The target was a MoaD/ThiS family protein from an unclassified Streptomyces.

Target sequence: MYRVTIIRKGQPADRRTATTGGDLRNIVYDVIRAEGSEITDSDHSGLIRLIGNARSMADVDGFAALEFGDTAITIRSHIA

Starting nanobody, numbered sequentially along the chain: QVQLQESGGGLVQPGGSLRLSCAASGSSISGYTVGWYRQAPGKQREPVAISLSIGRADYAEPVKGRFTISRDNAQNKVYLQMNSLKPEDTAVYYCWLYDPKRFTSSWGQGTQVTVSS

Computed backbone of the complex, before any changes:
């Protein structure tokens, strides 16, 4: 299980929970789309890789972040 | 290669305060996420306080309202003000620098914080 926090400049933190890698991926995609960014087919491969790397780091270190312009998505793992 | 050196750890009574410092060298901390982890004996290293490159702070629930992270990009330093310390805050505290583009971390050597009567 992951605690996911979406941090936008000038806005309150938006907190969510992800139980799977798929949930995490969906949250990241929603954030990118909400910022008006287009996601091309070539973007999908790179983004899946970025999310996977962030998930792996969160699993090992307990924390990771993805940064898109002025927005950050933080990922905290809840390992017993 | 970034090098991180912590200082300010020590022995303090419950309810006391400490200020940890981390001096970075080899690269500017500007544009990086920086923060503090801690590891208590027999436990996994856990994130405590994070200063995001976008200028926001993120705290673990047990320390919210008691700990404050700050950074000084011009002096290349990161600080952790720890107030209302409890015995469960006893741990080795590590300074941490994170490159969100490469998903790589740099770690300090750690500084011991002991909260005991």
């Amino acid at each position: 299980m992951y605690r996911v926090t979406i941090i936008r400049k000038g806005q309150p933190a938006d907190r969510r929970t992800a139980t799977t890698g798929g949930d995490l991926r969906n949250i990241v995609y929603d954030v990118i789309r909400a910022e008006g960014s287009e996601i091309t087919d070539s973007d999908h491969s790179g983004l899946i890789r970025l999310i996977g790397n962030a998930r792996s780091m969160a699993d090992v270190d307990g924390f990771a972040a993805l940064e898109f312009g002025d927005t950050a998505i933080t990922i905290r793992s809840h390992i017993a | 290669q970034v090098q991180l050196q912590e200082s300010g750890g020590g022995l303090v009574q419950p309810g006391g305060s400490l200020r940890l410092s981390c001096a970075a060298s080899g690269s500017s901390i500007s544009g990086y996420t920086v923060g503090w982890y801690r590891q208590a004996p027999g436990k996994q290293r856990e994130p405590v306080a994070i200063s995001l490159s976008i200028g926001r702070a993120d705290y673990a629930e047990p320390v919210k309202g008691r700990f404050t992270i700050s950074r000084d990009n011009a002096q290349n330093k990161v600080y952790l003000q720890m107030n209302s310390l409890k015995p469960e805050d006893t741990a080795v505290y590590y300074c941490w620098l994170y490159d969100p583009k490469r998903f790589t971390s740099s770690w300090g050597q750690g500084t011991q914080v002991t909260v005991s009567s």

All structures and outcomes below are computational predictions, untested by experiment.

## Step 1: R56L

R56L, in CDR2, left predicted affinity essentially unchanged and was not retained. The arginine had rested against target I7 and hydrogen-bonded to the backbone of R8 and Q11, whereas leucine lay along I7, R8 and K9. The added packing may have offset the lost hydrogen bonds.

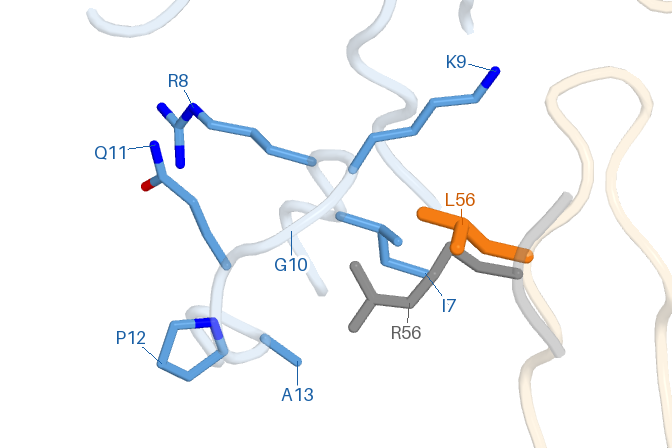
R56L, with the old side chain in gray, the new one in orange and target residues, including I7, R8, K9 and Q11, in blue. Each close-up shows one of several predicted models, with close polar atoms joined by dashes; the text counts only contacts that most of the models share.

## Step 2: I54L+Y59W

The CDR2 pair I54L+Y59W was expected to reduce affinity. Binder I54 had contacted target I7, D70 and A72, while Y59 only grazed target R76. The variant could not be placed reliably on the target, and neither substitution could be singled out.

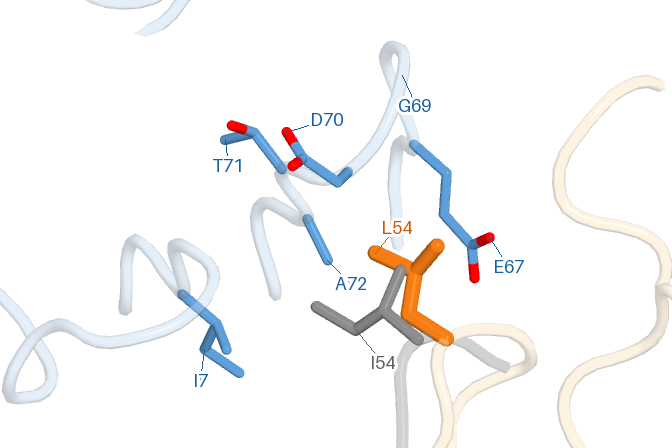
I54L near target I7, D70 and A72.

## Step 3: Y98F

Y98F, in CDR3, was predicted to impair binding. The tyrosine had lain against target M57 and A65 and hydrogen-bonded to the A65 backbone. Phenylalanine lacks the necessary hydroxyl, which may have mattered in this background, although the variant's own contacts were uncertain.

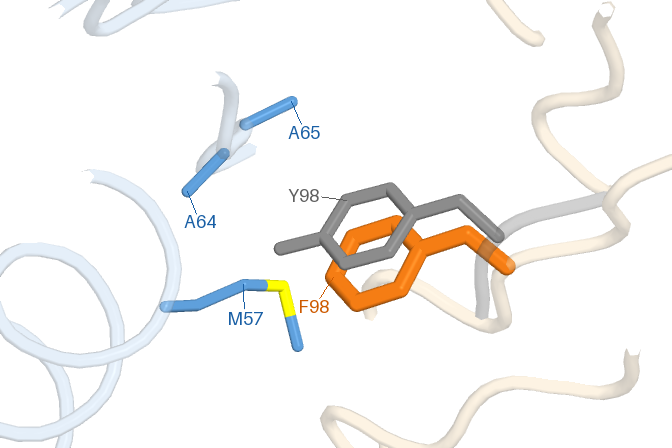
Y98F beside target M57, A64 and A65.

## Step 4: L52P+I54L

Predicted affinity fell with L52P+I54L. These CDR2 positions had touched target T74 and the I7/D70/A72 patch, respectively, and no dependable binding mode emerged afterwards. Proline may have distorted the loop, but I54L, shared with step 2, could also have been responsible.

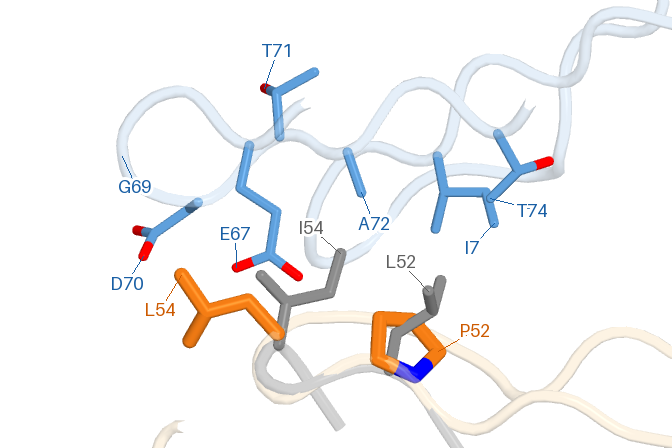
L52P+I54L, overlaid on the earlier design's pose, near target I7, D70, A72 and T74.

## Step 5: I50T+F103L

I50T+F103L made the nanobody less likely to bind, by the model. I50 in CDR2 had contacted target F63, and F103 in CDR3 had covered target helix residues L50, N53 and A54 together with L66. Both replacements offer less hydrophobic surface, a plausible cost, though the modelled complex was too uncertain to confirm it.

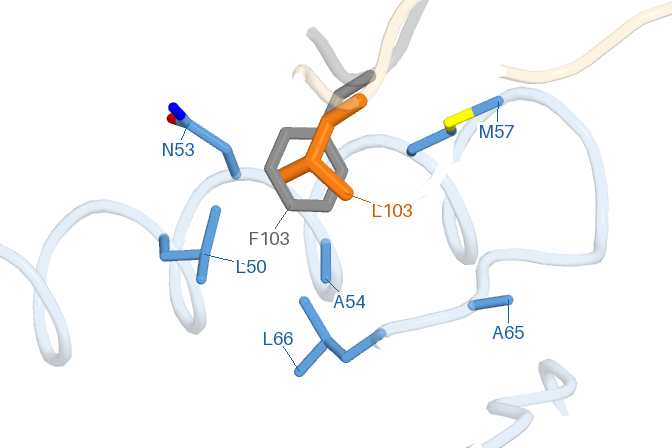
F103L among target L50, N53, A54 and L66.

## Step 6: D58E+Y98F

D58E+Y98F was expected to hurt, so the starting nanobody remained the best design so far. D58 in CDR2 had formed a hydrogen bond with target T74 and a salt bridge with R76. Glutamate keeps the charge but reaches farther. Its effect was unclear, because the variant had no reliable placement and Y98F alone had already been unfavorable.

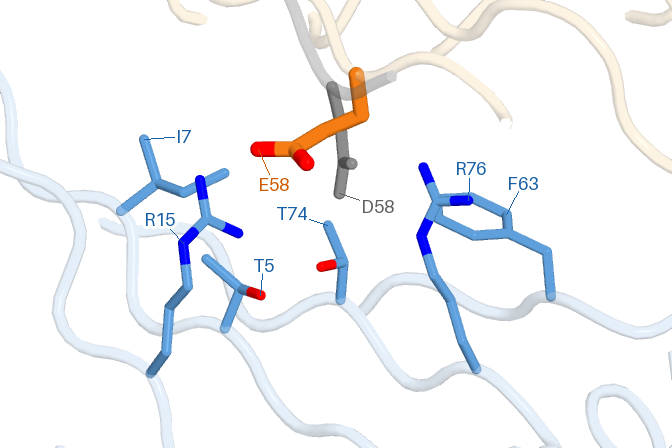
D58E near target F63, T74 and R76.

## Step 7: T33H+R56L

T33H+R56L was predicted to improve binding, and both substitutions were carried forward. In CDR1, T33 had hydrogen-bonded to target E67; the larger histidine instead lay against A65 and E67. L56 contacted target I7 and K9 without arginine's hydrogen bonds. The backbones of binder S53 and I54 gained hydrogen bonds to target E67, while binder Y98 lost its hold on A65. Since R56L alone had been neutral, the gain probably depended on H33, by itself or together with L56.

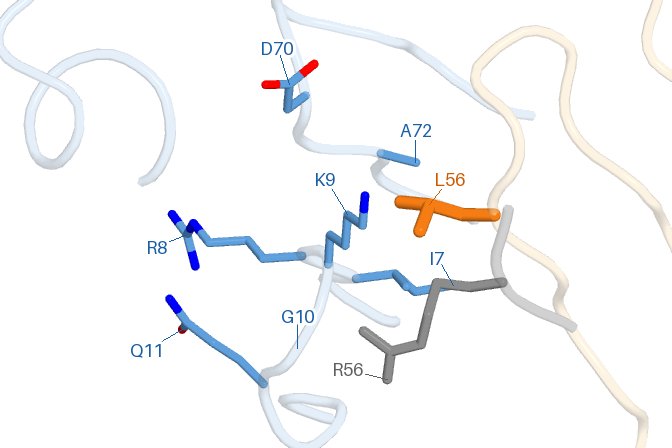
R56L beside target I7, R8 and K9.

## Step 8: Y98I

Predicted affinity rose with Y98I, which was retained. The tyrosine, no longer bonded to target A65, had been left with only M57, whereas isoleucine reached both M57 and F63. Binder F103 also gained packing against target A54, M57 and L66. With the hydroxyl now unused, a branched aliphatic side chain apparently suited this hydrophobic patch better.

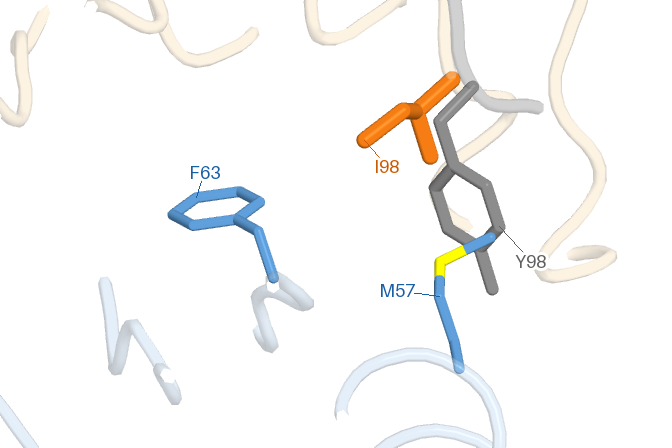
Y98I with target M57 and F63.

## Step 9: A57F+D99N

A57F+D99N was expected to enhance affinity and was added to the best design so far. Position 57 in CDR2 only brushed target I7 before and after, and position 99 in CDR3 made no persistent target contact in either form. The contacts therefore did not explain the gain.

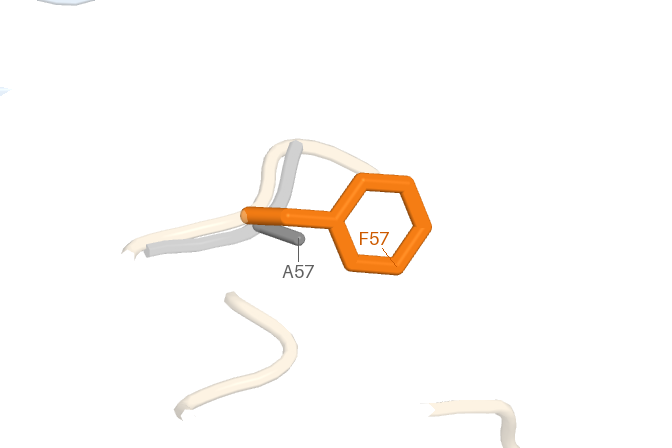
A57F, with no target residue close enough to be drawn.

## Step 10: I50L+L56V

With I50L+L56V, predicted affinity fell sharply. Binder I50 had met target F63, and L56 had met target I7 and K9, but the variant gave no trustworthy complex. Both substitutions preserve hydrophobicity, suggesting that shape or reach mattered at one or both CDR2 positions.

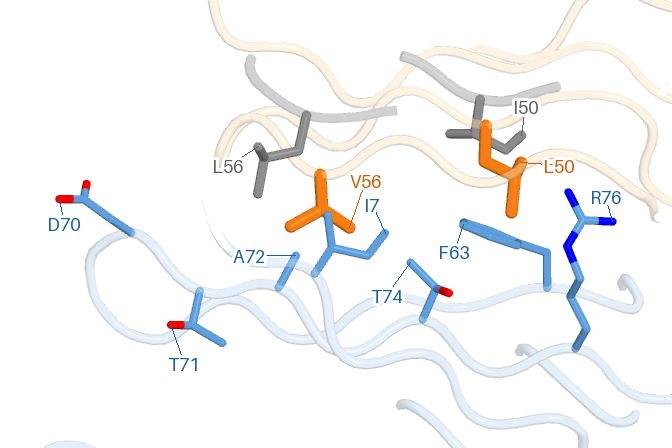
I50L+L56V, overlaid on the earlier design's pose, near target I7, F63 and T74.

## Step 11: L56D+F103I

By the model, L56D+F103I was far less likely to bind than the best design so far. Its new contacts could not be established. Aspartate put a charge where leucine had packed against target I7 and K9, and isoleucine removed the broad ring spanning target L50, N53, A54, M57 and L66. Either change could have caused the loss.

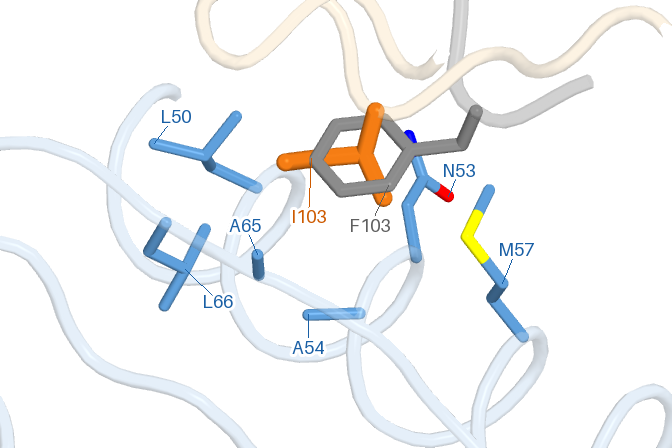
F103I among target L50, N53, A54, M57 and L66.

## Step 12: I50L

I50L alone was expected to reduce affinity. Leucine touched target F63 just as isoleucine had, so the contacts offered no explanation, though β-branching may fit better here. The steeper decline in step 10 suggested that L56V had carried an additional cost.

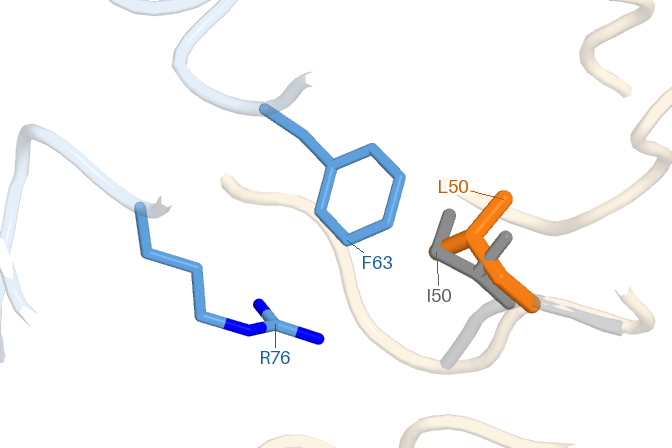
I50L beside target F63 and R76.

## Step 13: H33K

H33K was predicted to impair binding severely. Histidine had rested on target A65 and E67, and the lysine variant found no well-defined position on the target. Although lysine could in principle pair with E67, its flexible chain was apparently a poor replacement for the compact ring.

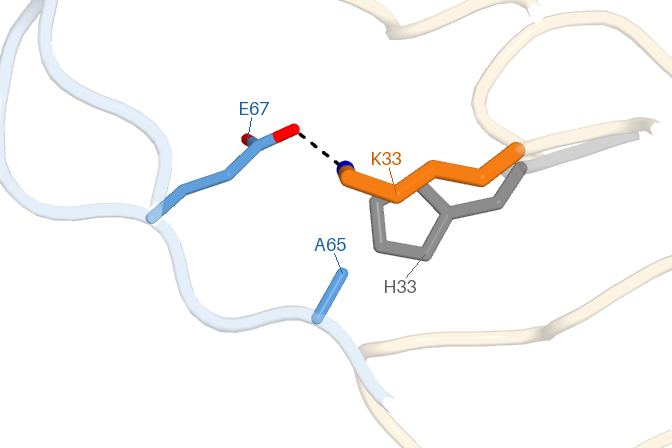
H33K near target A65 and E67.

## Step 14: W96N

W96N, in CDR3, was expected to help and was carried forward. The tryptophan had packed against target F63, whereas asparagine made no lasting target contact. Binder framework residue Y37 now touched F63 and gave up its hydrogen bond to the target D61 backbone. Removing the bulky indole may have let Y37 take over that packing.

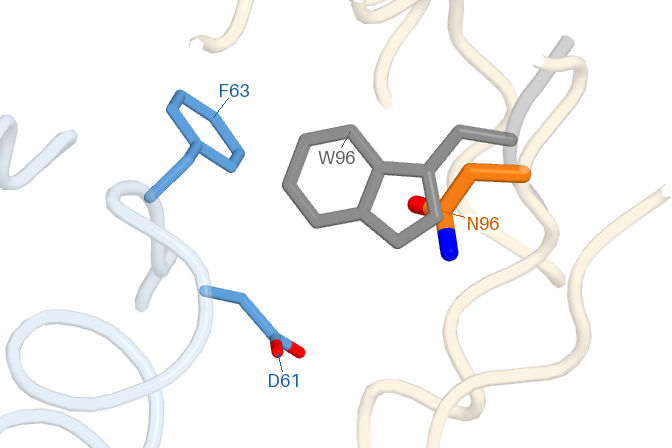
W96N near target D61 and F63.

## Step 15: H33N+F103T

H33N+F103T lowered predicted affinity steeply. N33 only skimmed target A65 and E67, and T103 kept just target N53 from the patch that phenylalanine had covered. The backbone hydrogen bonds from binder S53 and I54 to E67 also disappeared. Both smaller side chains lost packing, so the decline could not be assigned to one.

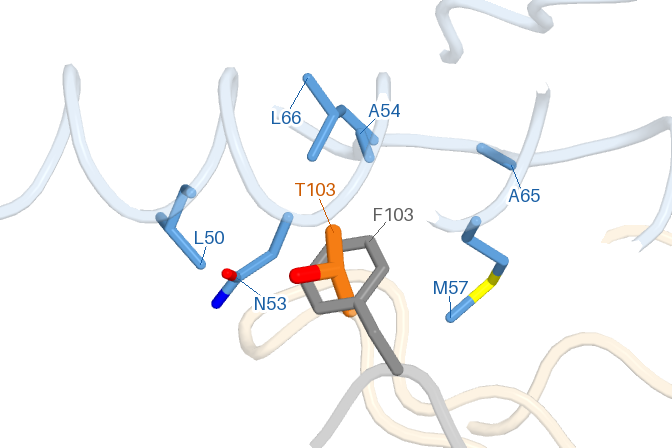
F103T among target L50, N53, A54, M57 and L66.

## Step 16: I50S+F103Q

I50S+F103Q was expected to hurt greatly. Polar side chains replaced the hydrophobic ones that had met target F63 and the surface around L50, M57 and L66. No credible complex was obtained, plausibly because nonpolar packing was lost at one or both sites.

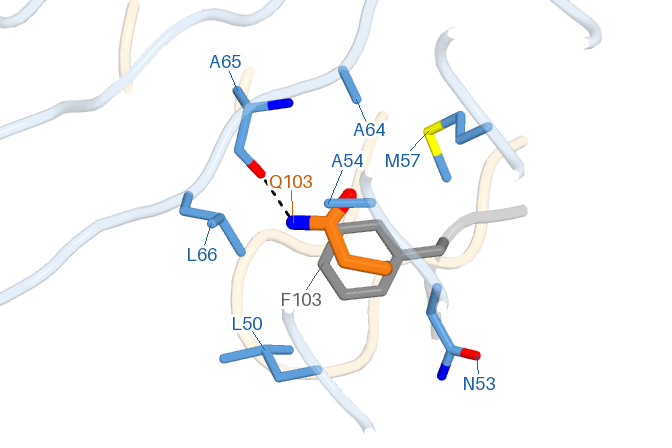
F103Q near target L50, N53, A54, M57 and L66.

## Final design

The best design overall carried T33H+R56L+A57F+W96N+Y98I+D99N. Its interface was modelled with confidence, and it was predicted to bind far better than the starting nanobody.

Final sequence: QVQLQESGGGLVQPGGSLRLSCAASGSSISGYHVGWYRQAPGKQREPVAISLSIGLFDYAEPVKGRFTISRDNAQNKVYLQMNSLKPEDTAVYYCNLINPKRFTSSWGQGTQVTVSS

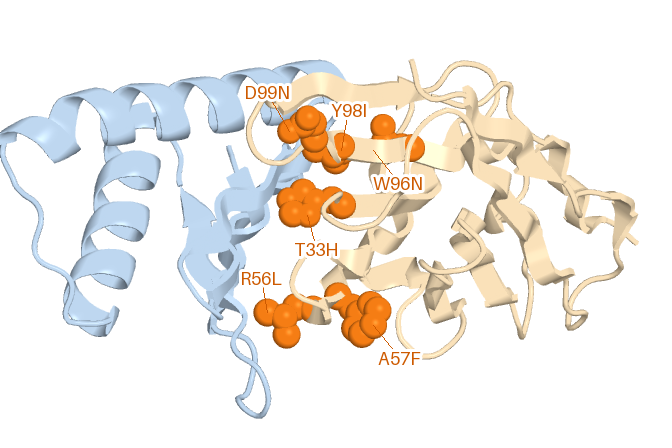
The final complex, with the target in pale blue, the binder in pale orange and the substituted side chains as orange spheres.

The predictions favored hydrophobic coverage of target F63 and the nearby helix. Binder Y37, P47, I50, L52 and I98 surrounded F63, with isoleucine preferred to leucine at 50 and, once H33 and L56 were present, to tyrosine at 98. The aromatic F103 spanned target L50, N53, A54, M57 and L66, while L56 lay along target I7 to K9.

At target E67, the favored arrangement combined a histidine ring at binder position 33 with hydrogen bonds from S53 and I54. The binder's acidic D58 and E61 formed salt bridges with target R76 and R15, respectively. F57 and N99 were favored as a pair, without an evident interface role.

The predictions argued against lysine at 33 and, in the later background, bulky tryptophan at 96. Every variant replacing F103, I54 or L56 also fared worse, although those substitutions were only tried alongside others. Even conservative exchanges, such as I50L and Y98F, were predicted to weaken binding.